Interviewer: A lone cysteine, next to a histidine in a loop, marks this site on phosphoribosyl-AMP cyclohydrolase from Candidatus Aquicultor secundus. The target reads: MQILEELKFDSNGLIPAIIQEVGTNEILMVAYMNKESVKKTIETGRTWFWSRSRQQYWCKGDTSGHIQNVKEIRYDCDADALLVLVEQVGVACHTGHKSCFFRAIDTTTGESVKIADPEITTL

The binder is a nanobody, numbered sequentially rather than by an antibody scheme, and starts as: QVQLVESGGGSVQPGGSLRLSCVVSGYTLSNFDVGWFRQVPGKGLEWVSGILAAVGLAYYADSVKGRFTISQDNAKNTVYLQMNSLKPEDTAMYYCAALLYTDSPTDPATYWGKGTQVTVSS

Designer: Every structure and binding outcome here is a computer prediction, with nothing measured.

Interviewer: Does binding survive swapping the nanobody's Leu52 to Ser and Tyr111 to Glu?

Designer: No, it is predicted to weaken sharply. In the baseline, CDR2's Leu52 rests against target His66, while CDR3's Tyr111 grazes target Arg54. The variant has no reliable placement, and neither swap can be blamed alone.

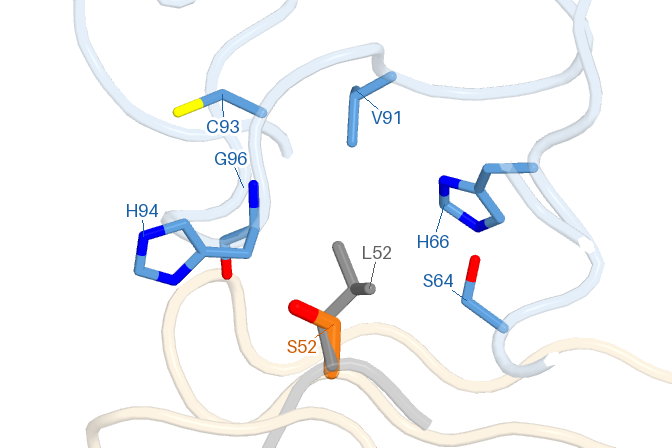
Leu52 to Ser, overlaid on the earlier pose near target His66 and His94, with the old side chain gray, the new orange and target residues blue. In every panel, a dashed line is a polar contact in that particular model; the discussion ignores those that don't recur across predictions.

Interviewer: Is binding lower or higher after Tyr101 to Thr?

Designer: Much lower, by prediction. This CDR3 tyrosine lies against target His94, and with threonine no convincing complex emerges. The short side chain probably cannot replace the ring's contact.

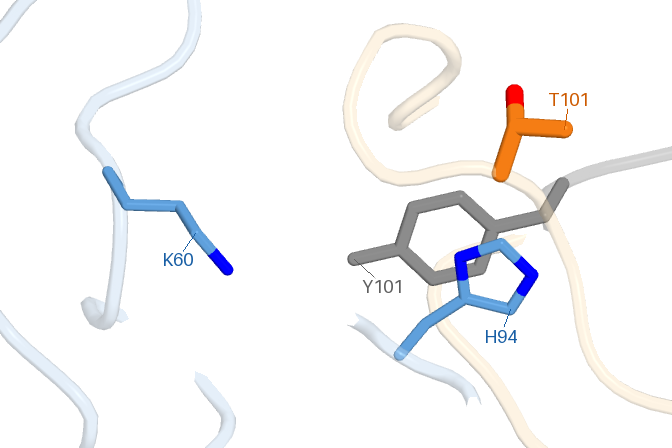
Tyr101 to Thr, with target Lys60 and His94.

Interviewer: How would Leu99 to Asp change engagement with the target?

Designer: It strengthens modelled engagement, and this design becomes the baseline. Leucine at this CDR3 position only brushes target Trp58 and Thr63, whereas aspartate sits against Thr63 and hydrogen-bonds to it. That polar pairing seems to outweigh contacts lost elsewhere, including binder Asp107's bonds to the target backbone.

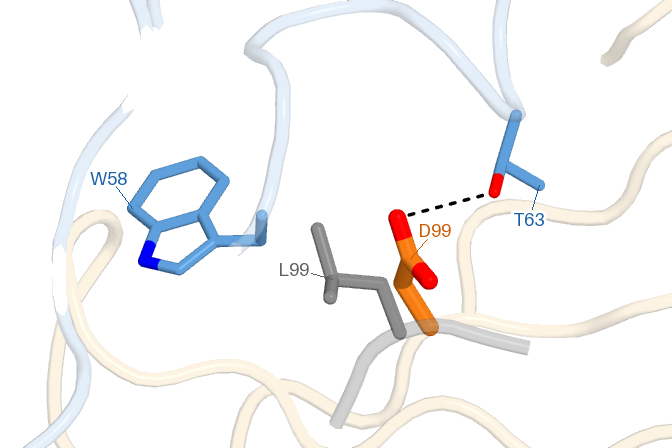
Leu99 to Asp, with target Trp58 and Thr63.

Interviewer: If the baseline acquires Tyr101 to Arg, which way does binding move?

Designer: Downward, the prediction says. Arginine still reaches target His94, but brings positive charge close to target Lys60. Repulsion is a plausible cost that neutral tyrosine avoids.

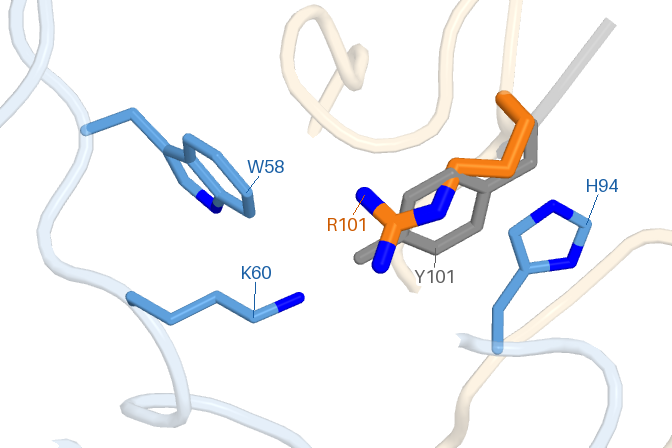
Tyr101 to Arg, with target Trp58, Lys60 and His94.

Interviewer: Do Asp33 to Leu and Val34 to Ser favour binding or disfavour it?

Designer: They strongly disfavour predicted binding. In CDR1, Asp33 meets target Ser64 and Val34 skims target Thr63. The variant finds no dependable pose, so contacts cannot show which swap does the damage.

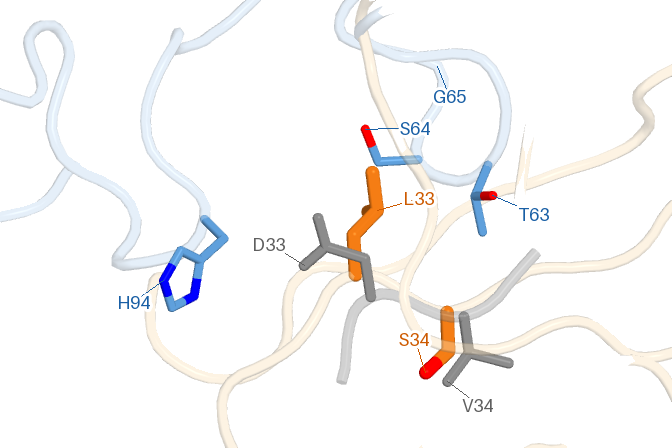
Asp33 to Leu and Val34 to Ser, overlaid on the earlier pose near target Thr63 and Ser64.

Interviewer: Pick the word for binding with Tyr59 to Met: stronger or weaker?

Designer: Stronger, as modelled, so methionine joins the baseline. Tyrosine at this CDR2 position touches target His66 and Val89; methionine keeps both and also meets Gly65. A flexible, nonpolar chain may follow these loops better than a rigid ring.

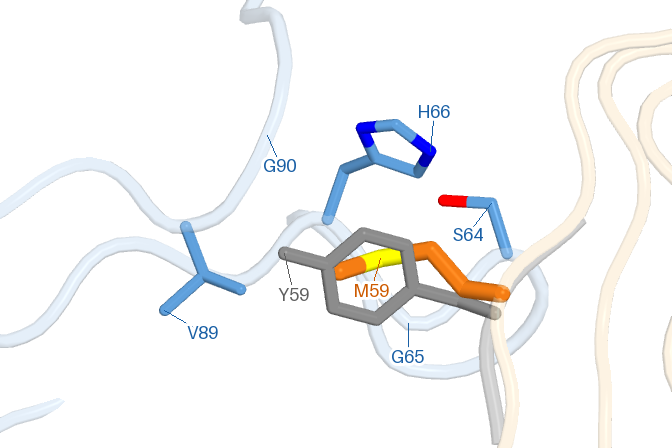
Tyr59 to Met, with target Gly65, His66 and Val89.

Interviewer: Does binding come through Ala97 to Thr intact?

Designer: Yes, it is predicted to stay about the same, and the baseline keeps alanine. In CDR3, threonine presses on target Thr63, which alanine hardly reaches, but binder Phe37 shifts from Thr63 to target Asp62. It looks like an even trade.

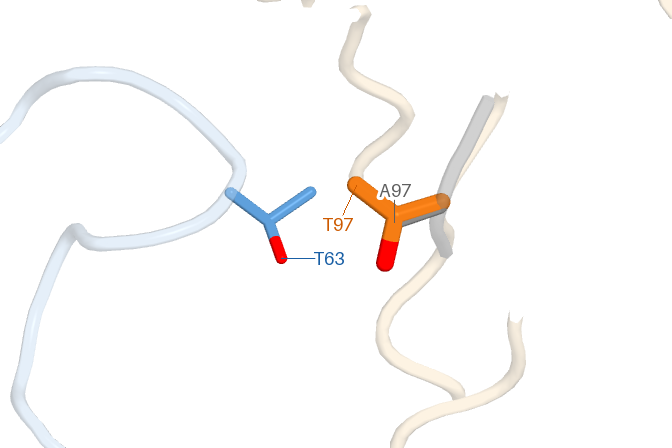
Ala97 to Thr, with target Thr63.

Interviewer: After Gly50 to Ser, is binding lower or higher?

Designer: Lower, in the prediction. This CDR2 glycine scarcely meets target Thr63 and Ser64, while serine contacts Ser64 and hydrogen-bonds to its backbone. Those gains don't explain the decline; perhaps space is tight.

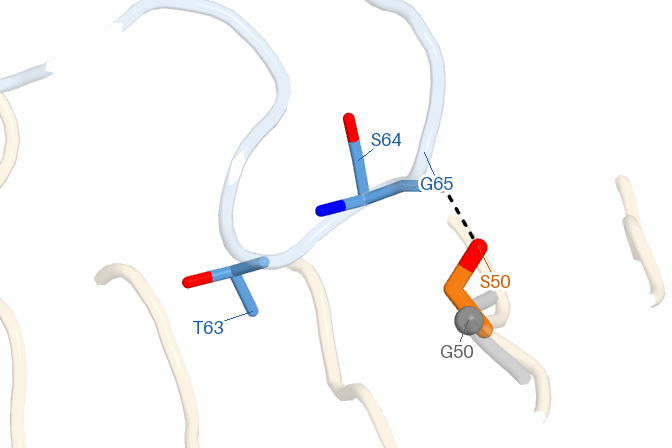
Gly50 to Ser, with target Thr63, Ser64 and Gly65.

Interviewer: What do Ala58 to Arg and Asp107 to Leu do to engagement?

Designer: They strengthen computed engagement, and both enter the baseline. CDR2's Arg58 just reaches target Thr122 and Leu123, where alanine makes no lasting contact. In CDR3, Leu107 gives up aspartate's hydrogen bonds to target Ser51 and Ser53, but nestles against Phe49, Trp50, Ser51 and Trp58, and its backbone bonds to target Arg54.

Binder Asp99 also gains a hydrogen bond to target Trp58, and binder Thr102 one to Arg54. Leucine covering an aromatic patch is an appealing explanation, though the swaps arrive together and share the credit.

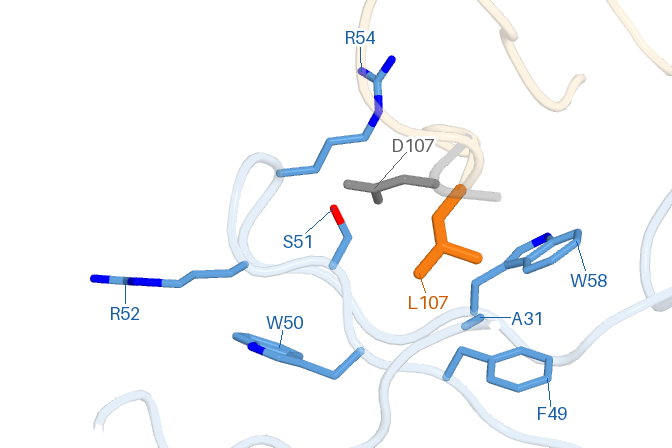
Asp107 to Leu, with target Phe49, Trp50, Ser51, Arg54 and Trp58.

Interviewer: Suppose the baseline takes Leu107 to Asp and Ala109 to Phe. Where does binding go?

Designer: Steeply downward, by prediction, with no trustworthy pose. Leucine's aromatic contacts are given up, and a bulky ring replaces the CDR3 alanine lying against target Arg54. Either could hurt.

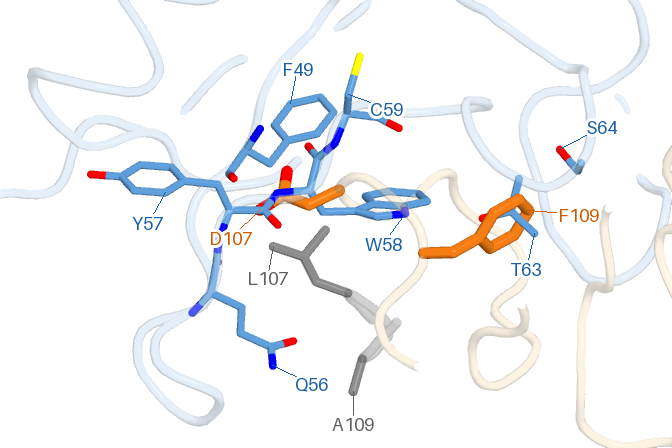
Leu107 to Asp and Ala109 to Phe, overlaid on the earlier pose near target Phe49, Gln56 and Trp58.

Interviewer: Is binding favoured or disfavoured by Met59 to Tyr with Pro105 to Glu?

Designer: Disfavoured, as computed. Tyrosine drops the contact with target Gly65. In CDR3, Pro105 leans on target Ser53; glutamate hydrogen-bonds there and touches target Arg54. However, binder Thr102 loses its bond to Arg54, and binder Leu57 leaves target Glu119. This design alone cannot apportion the cost.

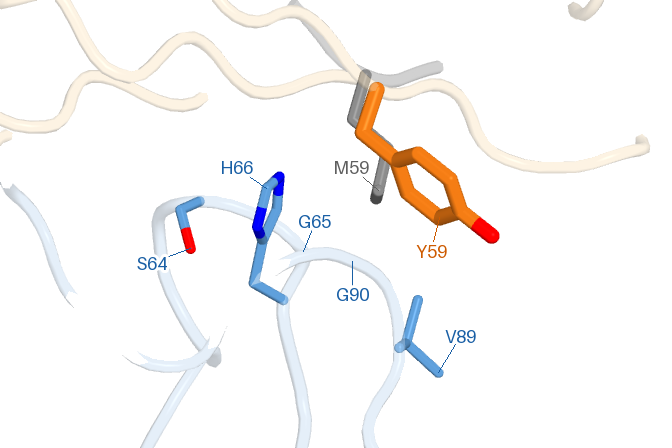
Met59 to Tyr, with target Gly65, His66 and Val89.

Interviewer: Stronger or weaker with Val55 to Phe and Arg58 to Leu?

Designer: Far weaker, in the model. In CDR2, phenylalanine keeps valine's contact with target Thr95 and adds Pro118, while Leu58, like arginine, only skims the target's tail. Nothing local explains the drop, but binder Leu107 loses target Phe49 and Trp50, suggesting a disturbed fit farther away.

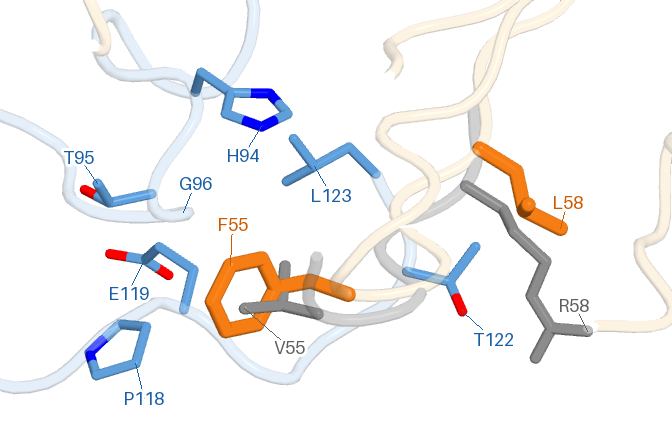
Val55 to Phe and Arg58 to Leu, with target Thr95, Pro118, Thr122 and Leu123.

Interviewer: Does binding withstand Asp99 to Val?

Designer: No, it is expected to weaken greatly. Valine still touches target Thr63 but cannot make aspartate's hydrogen bonds to it and Trp58. Binder Leu107 again loses target Phe49 and Trp50. With leucine and valine both trailing aspartate, position 99 appears to need a hydrogen-bond acceptor.

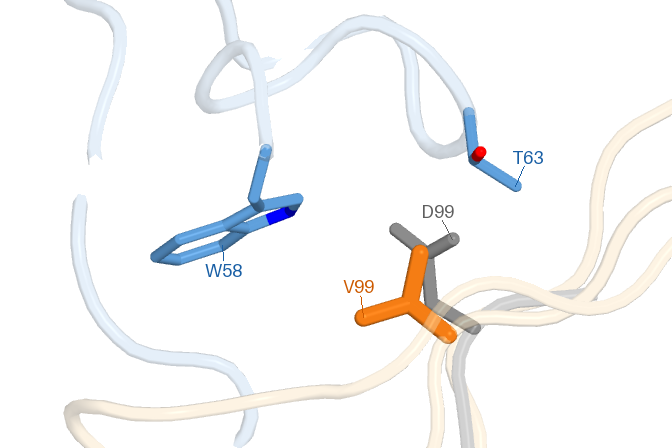
Asp99 to Val, with target Trp58 and Thr63.

Interviewer: Is binding lower or higher with Met59 to Tyr alone?

Designer: Predicted binding is lower. Contact with target Gly65 disappears again, and a new hydrogen bond from binder Gly56's backbone to target Thr121 apparently fails to compensate. So tyrosine carries a cost even without the swap at 105.

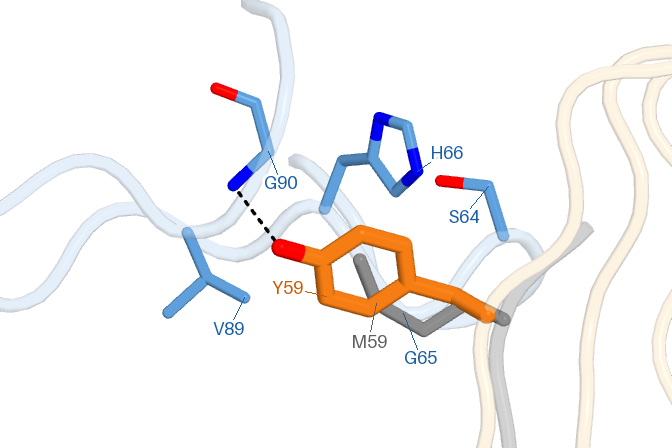
Met59 to Tyr, with target Ser64, Gly65, His66 and Val89.

Interviewer: How would Met59 to Asn and Pro108 to Arg alter engagement?

Designer: They weaken modelled engagement severely. Asparagine hydrogen-bonds to target Gly65's backbone and keeps His66, but loses nonpolar Val89. CDR3's Arg108 touches target Trp58 as proline does, yet binder Asp99 and Thr102 lose their bonds to target Trp58 and Arg54, and binder Leu107 leaves target Phe49. Both swaps may contribute.

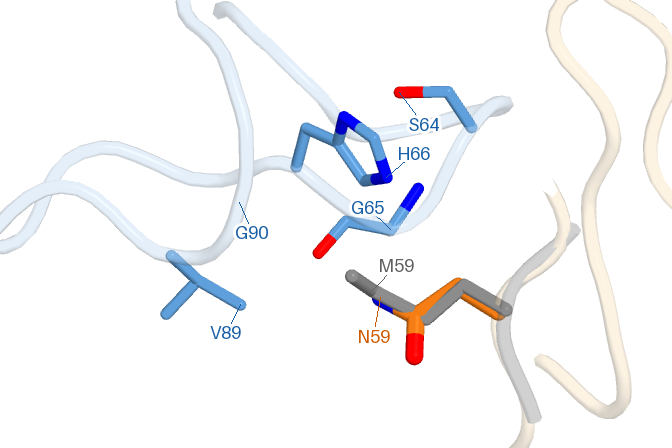
Met59 to Asn, with target Gly65, His66 and Val89.

Interviewer: If the baseline takes Leu52 to Ala, which direction does binding move?

Designer: Far downward, the model suggests. Leucine spans target His66 and His94, while alanine holds no stable contact. Its neighbours rearrange too, with binder Met59 losing target Val89. Leucine's bulk probably helps seat CDR2.

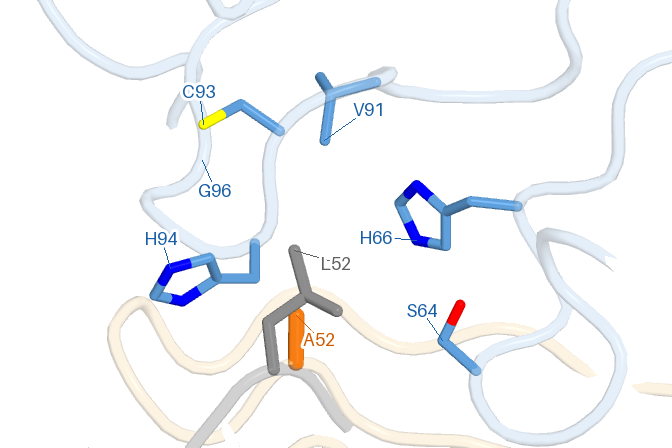
Leu52 to Ala, with target His66, Cys93 and His94.

Interviewer: Does Gly35 to Ser favour or disfavour binding?

Designer: It heavily disfavours computed binding. This CDR1 glycine grazes target Thr63; serine presses against it and bonds to its backbone. Meanwhile binder Asp33 loses target Ser64, Met59 loses target Val89, and Thr102 loses its bond to target Arg54. Even a small side chain may nudge the partners out of alignment.

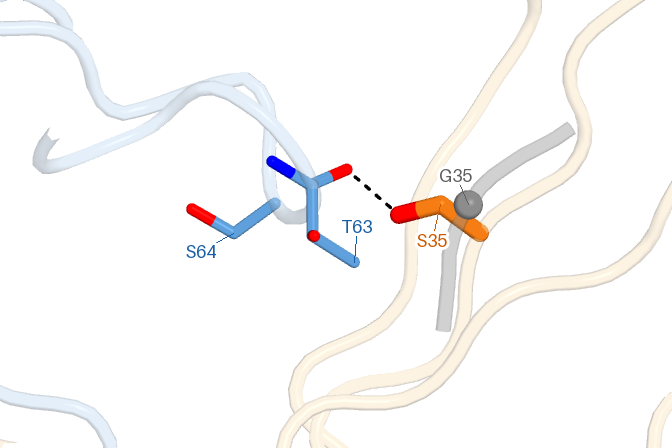
Gly35 to Ser, with target Thr63 and Ser64.

Interviewer: Which design is best overall?

Designer: The one carrying Leu99 to Asp, Tyr59 to Met, Ala58 to Arg and Asp107 to Leu. It is predicted to bind far better than the start, with a confidently modelled interface: QVQLVESGGGSVQPGGSLRLSCVVSGYTLSNFDVGWFRQVPGKGLEWVSGILAAVGLRMYADSVKGRFTISQDNAKNTVYLQMNSLKPEDTAMYYCAADLYTDSPTLPATYWGKGTQVTVSS

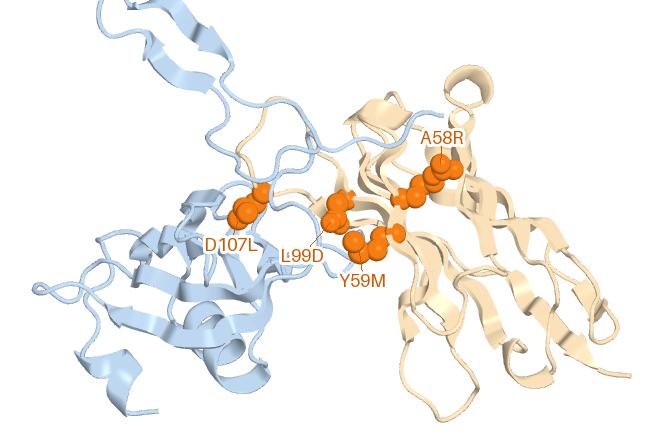
The whole final complex, target pale blue and binder pale orange, with side chains that differ from the start as orange spheres.

Interviewer: What does this target want from a binder?

Designer: In CDR3, the predictions favour aspartate at 99 to accept hydrogen bonds from target Trp58 and Thr63, and tyrosine at 101 against target His94. They also favour leucine at 107 on the target's aromatic patch, though that gain comes paired with arginine at 58. In CDR2, they prefer leucine at 52 across the target's histidines, and flexible methionine at 59 over target Gly65, His66 and Val89. The unchanged framework residues Phe37 and Trp47 support the target loop around Thr63.

They argue against shrinking binder positions 52 or 101, putting positive charge near target Lys60, making position 99 nonpolar, or replacing glycines 35 and 50 with serine. An added hydrogen bond seems to help only when the surrounding interface can accommodate it.